Side-chain replacements in a minibinder against a DUF5615 domain

The chemical problem at this site is to pair with the edge of a β-strand while covering the mixed surface around it, where nonpolar side chains lie close to charged ones. The target is a DUF5615 domain-containing protein from an unclassified Verrucomicrobiota organism, and the binder is an 81-residue miniprotein. All structures and binding changes here are a model's predictions, not observations.

Target sequence: MKFLVDAQLLPALVRWLREAGHEAGHVEDVGLREGGDSAIWTHALQSGAAVVTKDEDFAARSAQAATAPVIVWLRIGNTTNRALRAWIEPRLPGISGLLAQGSRLVEVV

Starting binder: METVRDAERRLREAFERAIRNGTFILISLTPDGRLRVEEATEDGVIEVDLEAPRDSFPITVRIRDRLLREYRRRARRRRRD

In silico complex, binder last:
Amino acid sequence: MKFLVDAQLLPALVRWLREAGHEAGHVEDVGLREGGDSAIWTHALQSGAAVVTKDEDFAARSAQAATAPVIVWLRIGNTTNRALRAWIEPRLPGISGLLAQGSRLVEVV
Amino acid sequence: METVRDAERRLREAFERAIRNGTFILISLTPDGRLRVEEATEDGVIEVDLEAPRDSFPITVRIRDRLLREYRRRARRRRRD
């Protein structure tokens, strides 16, 4: 699984990531809906997935930790499906490129 | 601090280019522990190298929050003009 989308993000983002050619899943799909941030972190490490989140705490932990999953931190507020799609789609090629170059944290503005 | 001030200057420059070009900013943590600021385009990413040690992340986040608010305001004014 290439992307693991956090509970705070809309499940439609998983669909759009898949349409863009990526493997993706939502935390609810892997039984982590009620899991805390630590469970999501551990699952992402074990499965080699990048965590897609709006939560600054994931980014901050990643920046300070010796071992961390890849984090994609979306700097967008609460939004509709339409607005989120329009915002993320032009950014996806750049995000993918940075991840392919070995970046461990990508902050998307 | 000099490193923080240099990071702020380079971040501001990247935000200014993004407003002019109608593009956006990606900030990444490289495998060797530096923060890297890049302007993302339809065709890829233009690299803007920024040296910021990992332990400065909380300070640079506050700078980015301020710049993001300014960027959104300036982008709206540009469209009105």
């Amino acid at each position: 699984m290439k992307f693991l989308v956090d509970a705070q993000l809309l499940p439609a983002l998983v669909r759009w990531l898949r349409e863009a050619g990526h493997e993706a899943g939502h935390v609810e799909d892997v039984g982590l809906r009620e899991g805390g941030d630590s469970a999501i972190w551990t699952h992402a490490l074990q499965s080699g997935a990048a965590v897609v989140t709006k939560d600054e705490d994931f980014a901050a932990r990643s920046a300070q930790a010796a071992t961390a999953p890849v984090i994609v931190w979306l700097r967008i507020g609460n939004t509709t499906n339409r607005a989120l799609r329009a915002w993320i789609e032009p950014r996806l090629p750049g995000i993918s490129g940075l991840l392919a170059q070995g970046s461990r944290l990508v902050e998307v503005v | 601090m000099e490193t923080v001030r240099d990071a702020e200057r380079r971040l501001r420059e990247a935000f200014e280019r993004a407003i002019r070009n109608g593009t956006f900013i990606l900030i990444s943590l490289t495998p060797d522990g530096r923060l890297r600021v890049e302007e993302a385009t339809e065709d890829g990413v233009i690299e803007v190298d920024l040296e910021a040690p990992r332990d400065s992340f909380p300070i640079t986040v506050r700078i980015r929050d301020r710049l993001l608010r300014e960027y959104r305001r300036r982008a709206r004014r540009r469209r009105r003009d």

The binder's first strand forms backbone hydrogen bonds from I25, I27 and L29 to the target's last strand, which runs from R104 to V109. Its second helix lies alongside, reaching target A63, W73 and R75. Each variant is built on and compared with the reference, the best design up to that point.

F24K+L29E replaces two nonpolar residues in the binder's first strand. F24 rests on target P90 and R91, while L29 lies against target L105 and pairs through its backbone with R104 and L105. The variant is predicted to lose a great deal of affinity. The model cannot place it with confidence, so there are no new contacts to read. Charges probably suit these packing sites poorly, though the two effects cannot be separated here.

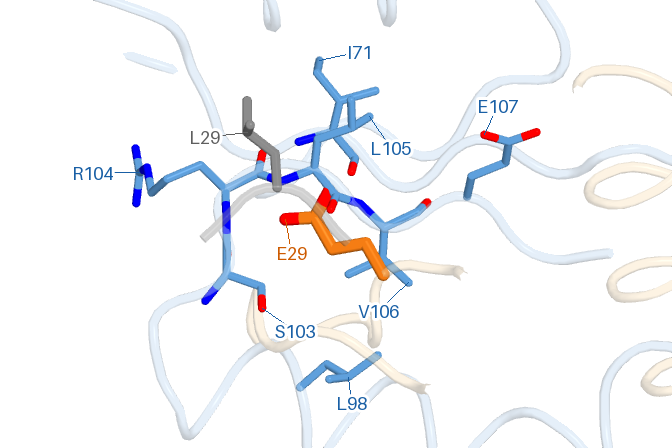
L29E laid onto the earlier design's pose near target R104, L105 and V106, with the old side chain gray, the new one orange and target residues blue. Only one of the repeated predictions is pictured each time, with dashes for its possible hydrogen bonds; a bond that most other predictions lack is treated as absent in the text.

Next is F24D alone, which exchanges the binder's ring on target P90 and R91 for a short acid. Binding drops sharply, per model, and again no reliable pose emerges. A nearby arginine might seem to invite aspartate, but the likelier need is a broad nonpolar face against the proline ring and the arginine's hydrocarbon stem.

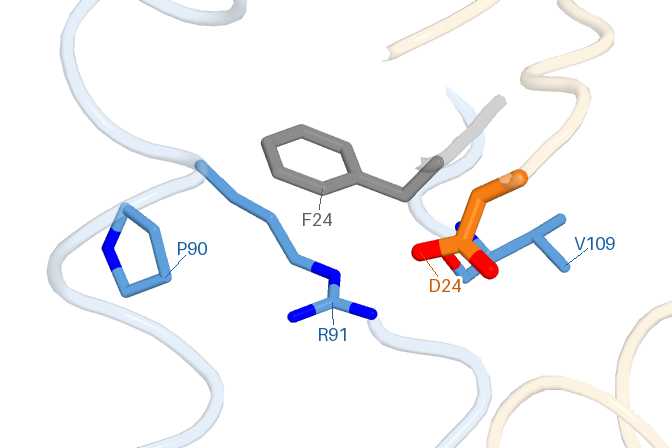
F24D laid onto the earlier design's pose, with target P90, R91 and V109.

S28A+D65N alters binder S28, a strand residue touching target L98, and D65, which forms a salt bridge from the second helix to target R75. The model flags a possible affinity gain, and the variant becomes the reference. A28 still touches L98, and N65 hydrogen-bonds to both target E56 and R75. Alanine plausibly suits a leucine neighbor better than a hydroxyl does, and a neutral amide can sit between an acid and a base without repelling either. Either replacement, or both, could be responsible.

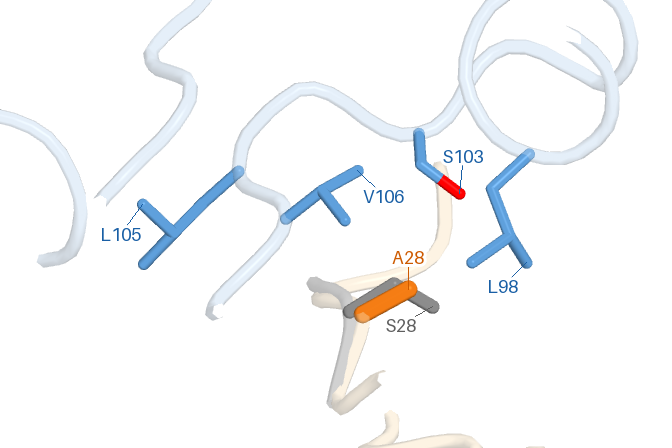
S28A with target L98, S103, L105 and V106.

A28S+P31R+V48A+P58R restores the binder's serine beside target L98 and replaces P31, a loop residue against target G102. Binder V48, in the third strand, has no lasting contact, and P58, in the second helix, only grazes target Q64. This variant loses much of its predicted affinity and has no dependable pose. Serine was compatible with docking in the starting design, so suspicion falls more on the other replacements, which may disturb the binder's shape or crowd the interface.

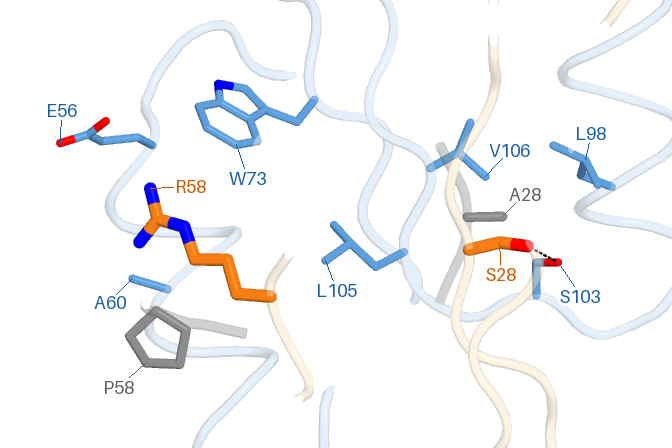
A28S and P58R with target residues including E56, A60, W73 and L98.

In L26H+R72F, the binder's strand residue L26 starts out nestled among target G94, I95, L98 and V108. Binder R72, in the second helix, hydrogen-bonds to the backbone of target R75, close to that residue's positive charge. Modelled binding falls steeply, and the docking becomes uncertain. Histidine would bring polar atoms into a greasy patch, and phenylalanine has no side-chain hydrogen-bond donor, so both are plausible causes.

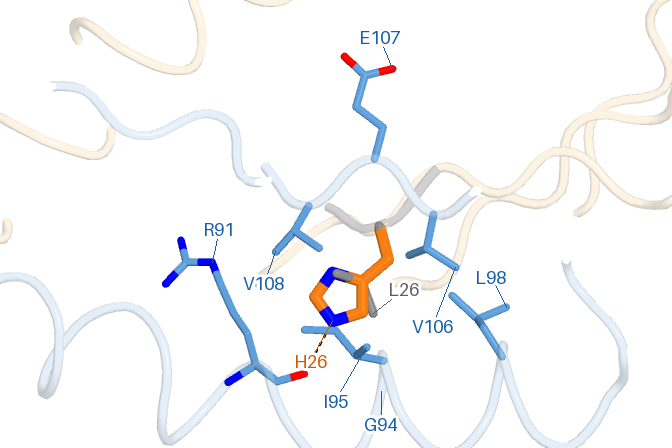
L26H with target G94, I95, L98 and V108.

E42R reverses a charge in a binder loop that has no persistent contact with the target. It is flagged as a possible no-op for predicted affinity, and the reference stays. R42 makes no lasting contact either, which fits a position facing mostly solvent.

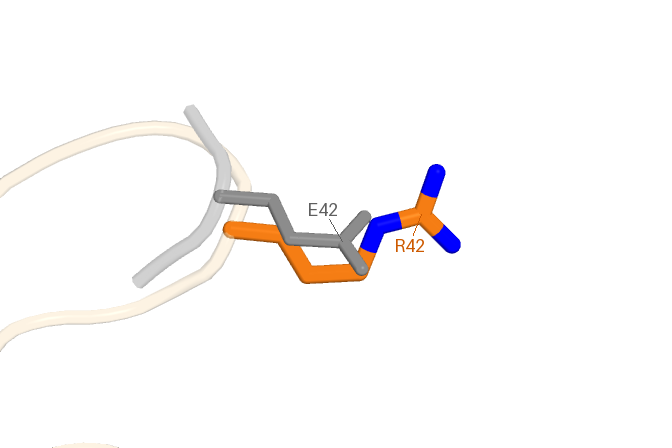
E42R, with no target residue near enough to be drawn.

E42R+D49S+L68V+R72K combines that reversal with a replacement at binder D49, a third-strand residue clear of the target, and two in the second helix. There L68 leans on target R75, and R72 bonds to its backbone. The variant gains affinity in the prediction, and all four replacements enter the reference. R42 now reaches target P90, V68 touches both R75 and V109, and S49 stays out of contact. K72 keeps the backbone bond without the close approach of like charges. Binder F57 also picks up target E107, while F15 leaves V109. Eased repulsion and adjusted packing may help, but no single replacement can be credited, and E42R alone made little difference.

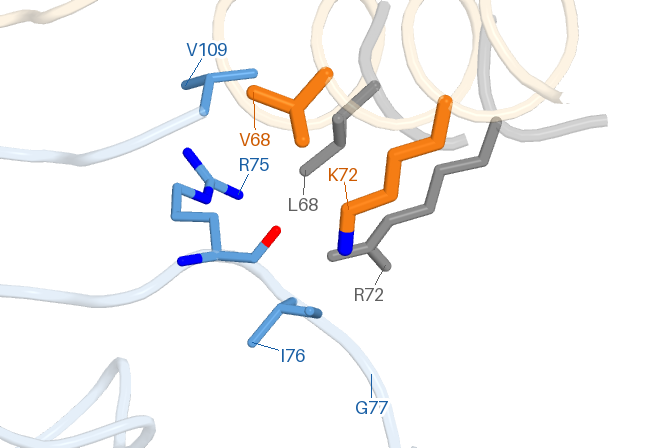
R72K and L68V with target R75, I76, G77 and V109.

I27Y+F57A+R64Q+V68L involves both the binder's first strand and its second helix. I27 pairs with and lies against target E107, F57 covers target A63, L105 and E107, R64 forms a salt bridge with E107, and V68 meets target R75 and V109. Binding is computed to drop heavily, with no trustworthy pose. Removing the F57 ring would leave a sizable gap, and tyrosine may crowd the paired strands, but neither idea is tested separately.

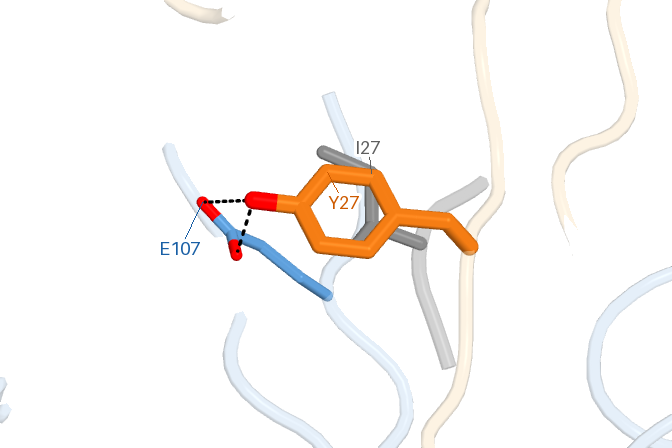
I27Y beside target E107.

A7I+A28E+F57W+N65D changes binder A7, in the first helix away from the target, along with A28 on target L98, F57 on A63, L105 and E107, and N65 between E56 and R75. The model flags a possible large affinity loss. I7 makes no contact, E28 stays on L98 and adds a hydrogen bond to target S103, and W57 keeps A63 and L105 but not E107. D65 regains the salt bridge to R75 but sits close to the like charge of E56. Binder L29 also loses its packing on target A63 and R104. The cost of placing acids beside a leucine and a glutamate may outweigh the new polar bonds, although the larger residues at 7 and 57 could contribute.

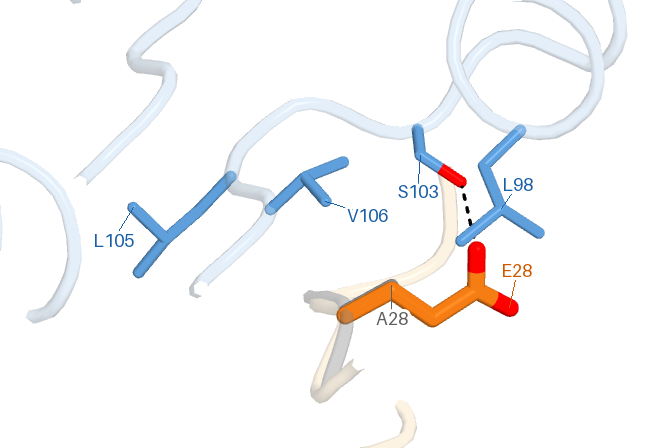
A28E with target L98, S103, L105 and V106.

I25V+T41I shortens binder I25, which packs against target V109 and pairs with its backbone, and replaces T41, a second-strand residue just brushing target P90. The variant is expected to lose a large share of its affinity, and the model settles on no clear arrangement. Valine can make the same backbone bond, so lost packing or a disturbance from I41 is possible. The contacts do not explain so large an effect.

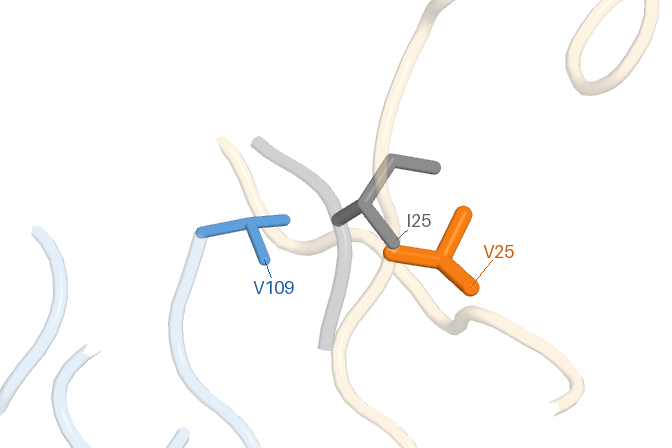
I25V beside target V109.

I25A+L29R changes both ends of the binder's paired segment, I25 at target V109 and L29 against target A63, R104 and L105. Binding falls a long way, per model, and the pose is unresolved. Alanine offers less surface and favors strands less than isoleucine, while arginine brings charge to a packing site, so both ends may be loosened.

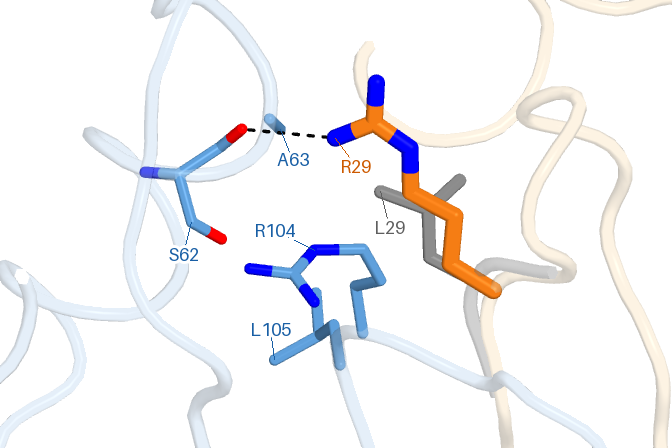
L29R with target S62, A63, R104 and L105.

E16D shortens an acid in the binder's first helix that has no regular target contact. The prediction flags little or no change in affinity, and the replacement is not kept. D16 also stays clear of the target. Elsewhere binder F15 regains target V109 and F57 loses E107, small shifts with no evident net effect.

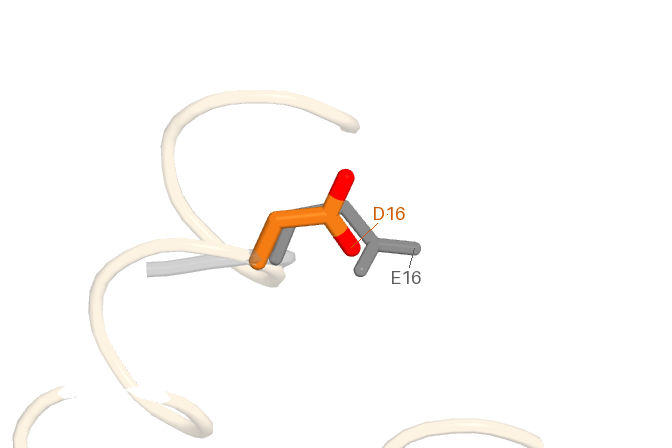
E16D, with no target residue within drawing range.

F24L+I27V+P31L+R36Q replaces binder F24 on target P90 and R91, I27 on E107, P31 on G102, and R36, a second-strand residue at the fringe of target L98 and Q101. The variant loses affinity by a wide computed margin and cannot be docked convincingly. The replacements look mild, but together they trim the strand's packing surface and remove a loop's constraint. Leucine may be an inadequate substitute for the ring at 24, though this combination cannot establish that.

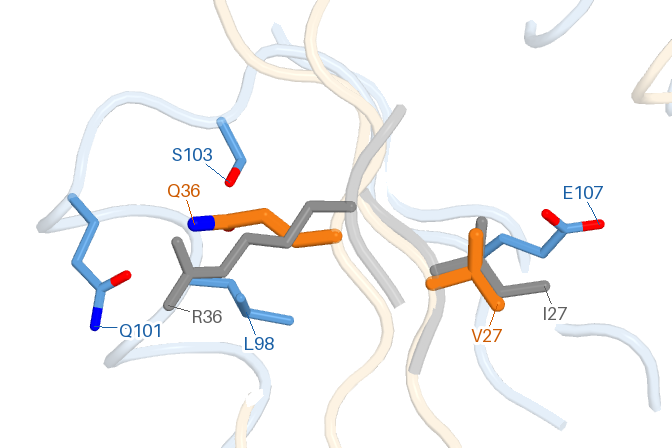
I27V and R36Q with target L98, Q101, S103 and E107.

R64F replaces the arginine in the binder's second helix that forms a salt bridge with target E107 while lying near target R75. Binding rises, per model, and this becomes the reference. F64 packs against target V109. Binder F15 also returns to V109 and V61 meets target E56 and W73, while a few contacts lapse, including V68 with R75. Nonpolar packing and relief from repulsion by R75 appear to be worth more than the salt bridge.

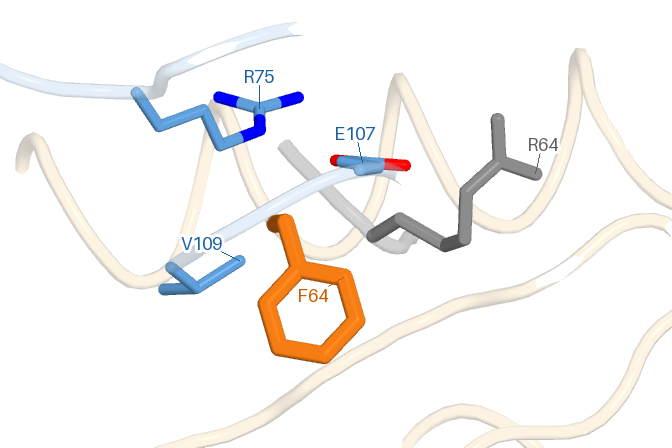
R64F with target R75, E107 and V109.

A75E puts an acid at binder A75, a second-helix position with no sustained target contact. A possible affinity gain is flagged by the model, and the replacement is carried forward. E75 has no sustained contact either, so the interface does not explain the result. An acid might stabilize this arginine-rich stretch of helix, but that is conjecture.

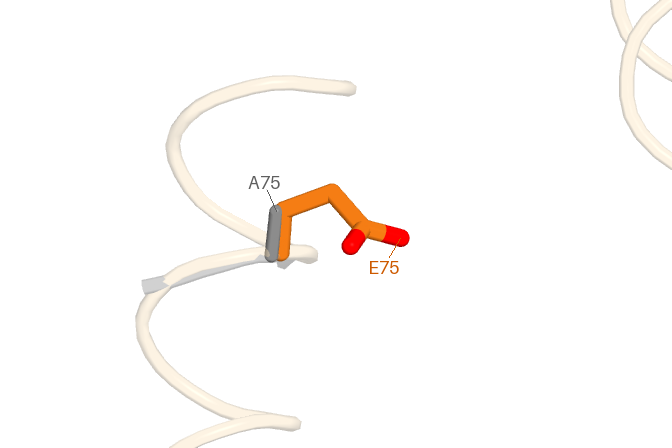
A75E, with no target residue close enough to be shown.

D43R reverses the charge of binder D43, a loop residue next to R42 that makes no stable contact with the target. The variant suffers a large predicted loss of affinity and is set aside. R43 likewise stays off the target, leaving no explanation in the contacts. The aspartate may support the binder's turn, or adjacent arginines may be unfavorable.

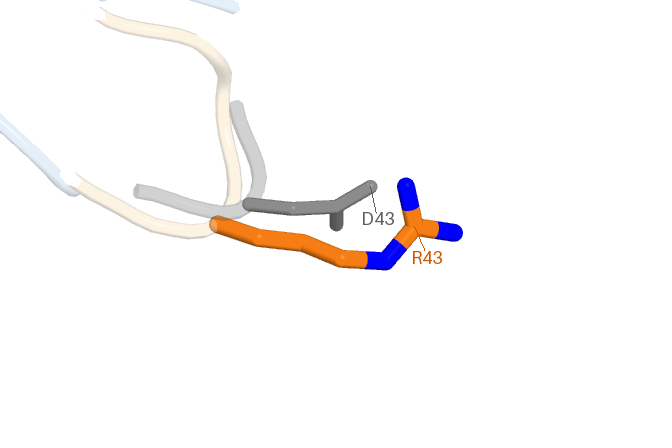
D43R, with no target residue nearby to draw.

L11M+L29R changes binder L11, a first-helix residue out of contact with the target, and L29, which now packs against target A63 and L105 and pairs with the R104 and L105 backbone. Modelled binding drops substantially. M11 remains out of contact. R29 keeps the backbone bonds and L105 but loses A63, and binder F57 comes away from target W73 and L105. The arginine seems to unsettle the neighboring nonpolar cluster, though methionine may play a part.

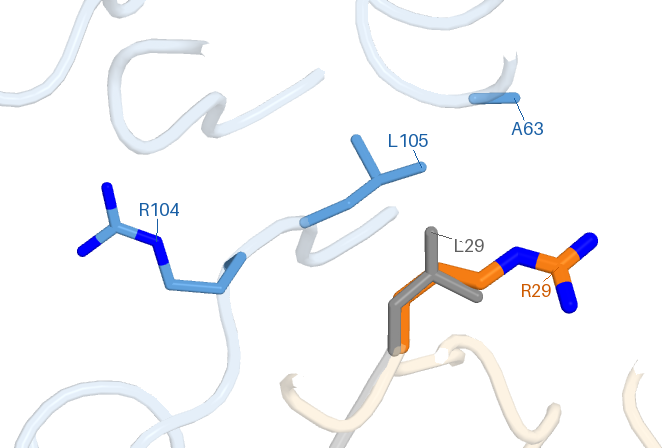
L29R, from the variant that includes L11M, with target A63, R104 and L105.

L29R alone replaces the same binder leucine on target A63 and L105. The flag is for a possible large loss in predicted affinity, so this replacement is sufficient without L11M. R29 again holds the backbone bonds and L105 but not A63, and this time binder V61 loses target W73 and its backbone bond to R75. Every variant with a charge at 29, acidic or basic, fares badly, which suggests a need for nonpolar packing beyond the strand pairing.

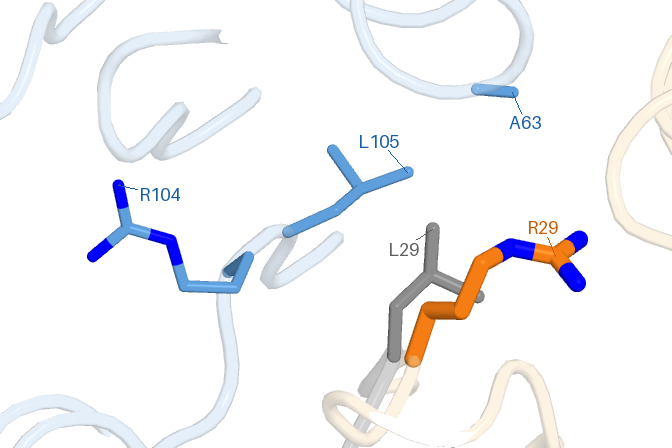
L29R on its own, with target A63, R104 and L105.

The best design overall is the reference reached with A75E, carrying S28A+E42R+D49S+R64F+D65N+L68V+R72K+A75E relative to the start. Its predicted binding is far better than the starting binder's, and its modelled interface is confident.

Final binder: METVRDAERRLREAFERAIRNGTFILIALTPDGRLRVEEATRDGVIEVSLEAPRDSFPITVRIFNRLVREYKRRERRRRRD

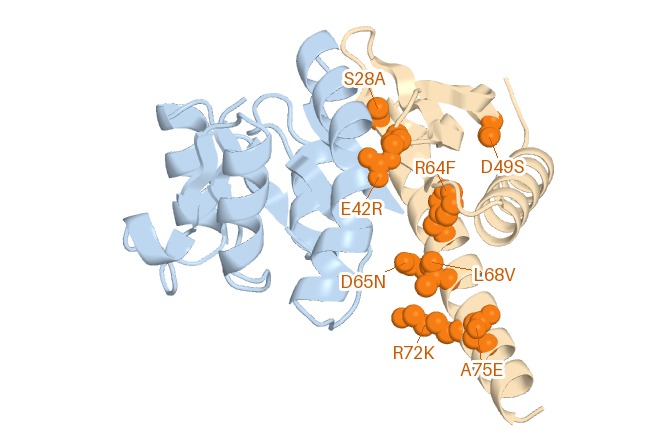
The whole final complex, with the target pale blue, the binder pale orange and side chains that differ from the start shown as orange spheres.

For this target, the predictions favor a strand that pairs through binder positions 25, 27 and 29 with target V109, E107, L105 and R104, dressed with nonpolar side chains. The clearest preferences are phenylalanine at 24 over target P90 and R91, and leucine at 29 against A63 and L105. Isoleucines at 25 and 27, leucine at 26 on target G94, L98 and V108, alanine at 28 on L98, and proline at 31 also belong to the favored design, though they were varied only in combinations.

Along the binder's second helix, the predictions favor an aromatic ring at 64 against target V109 over an arginine beside R75. With less direct evidence, they favor phenylalanine at 57 over target A63, W73 and L105, and a neutral amide at 65 between E56 and R75. They disfavor charges at 24 and 29, and suggest caution with any salt bridge that brings like charges together. Positions off the interface matter too, since the model prefers glutamate to alanine at binder 75 and strongly prefers aspartate to arginine at 43.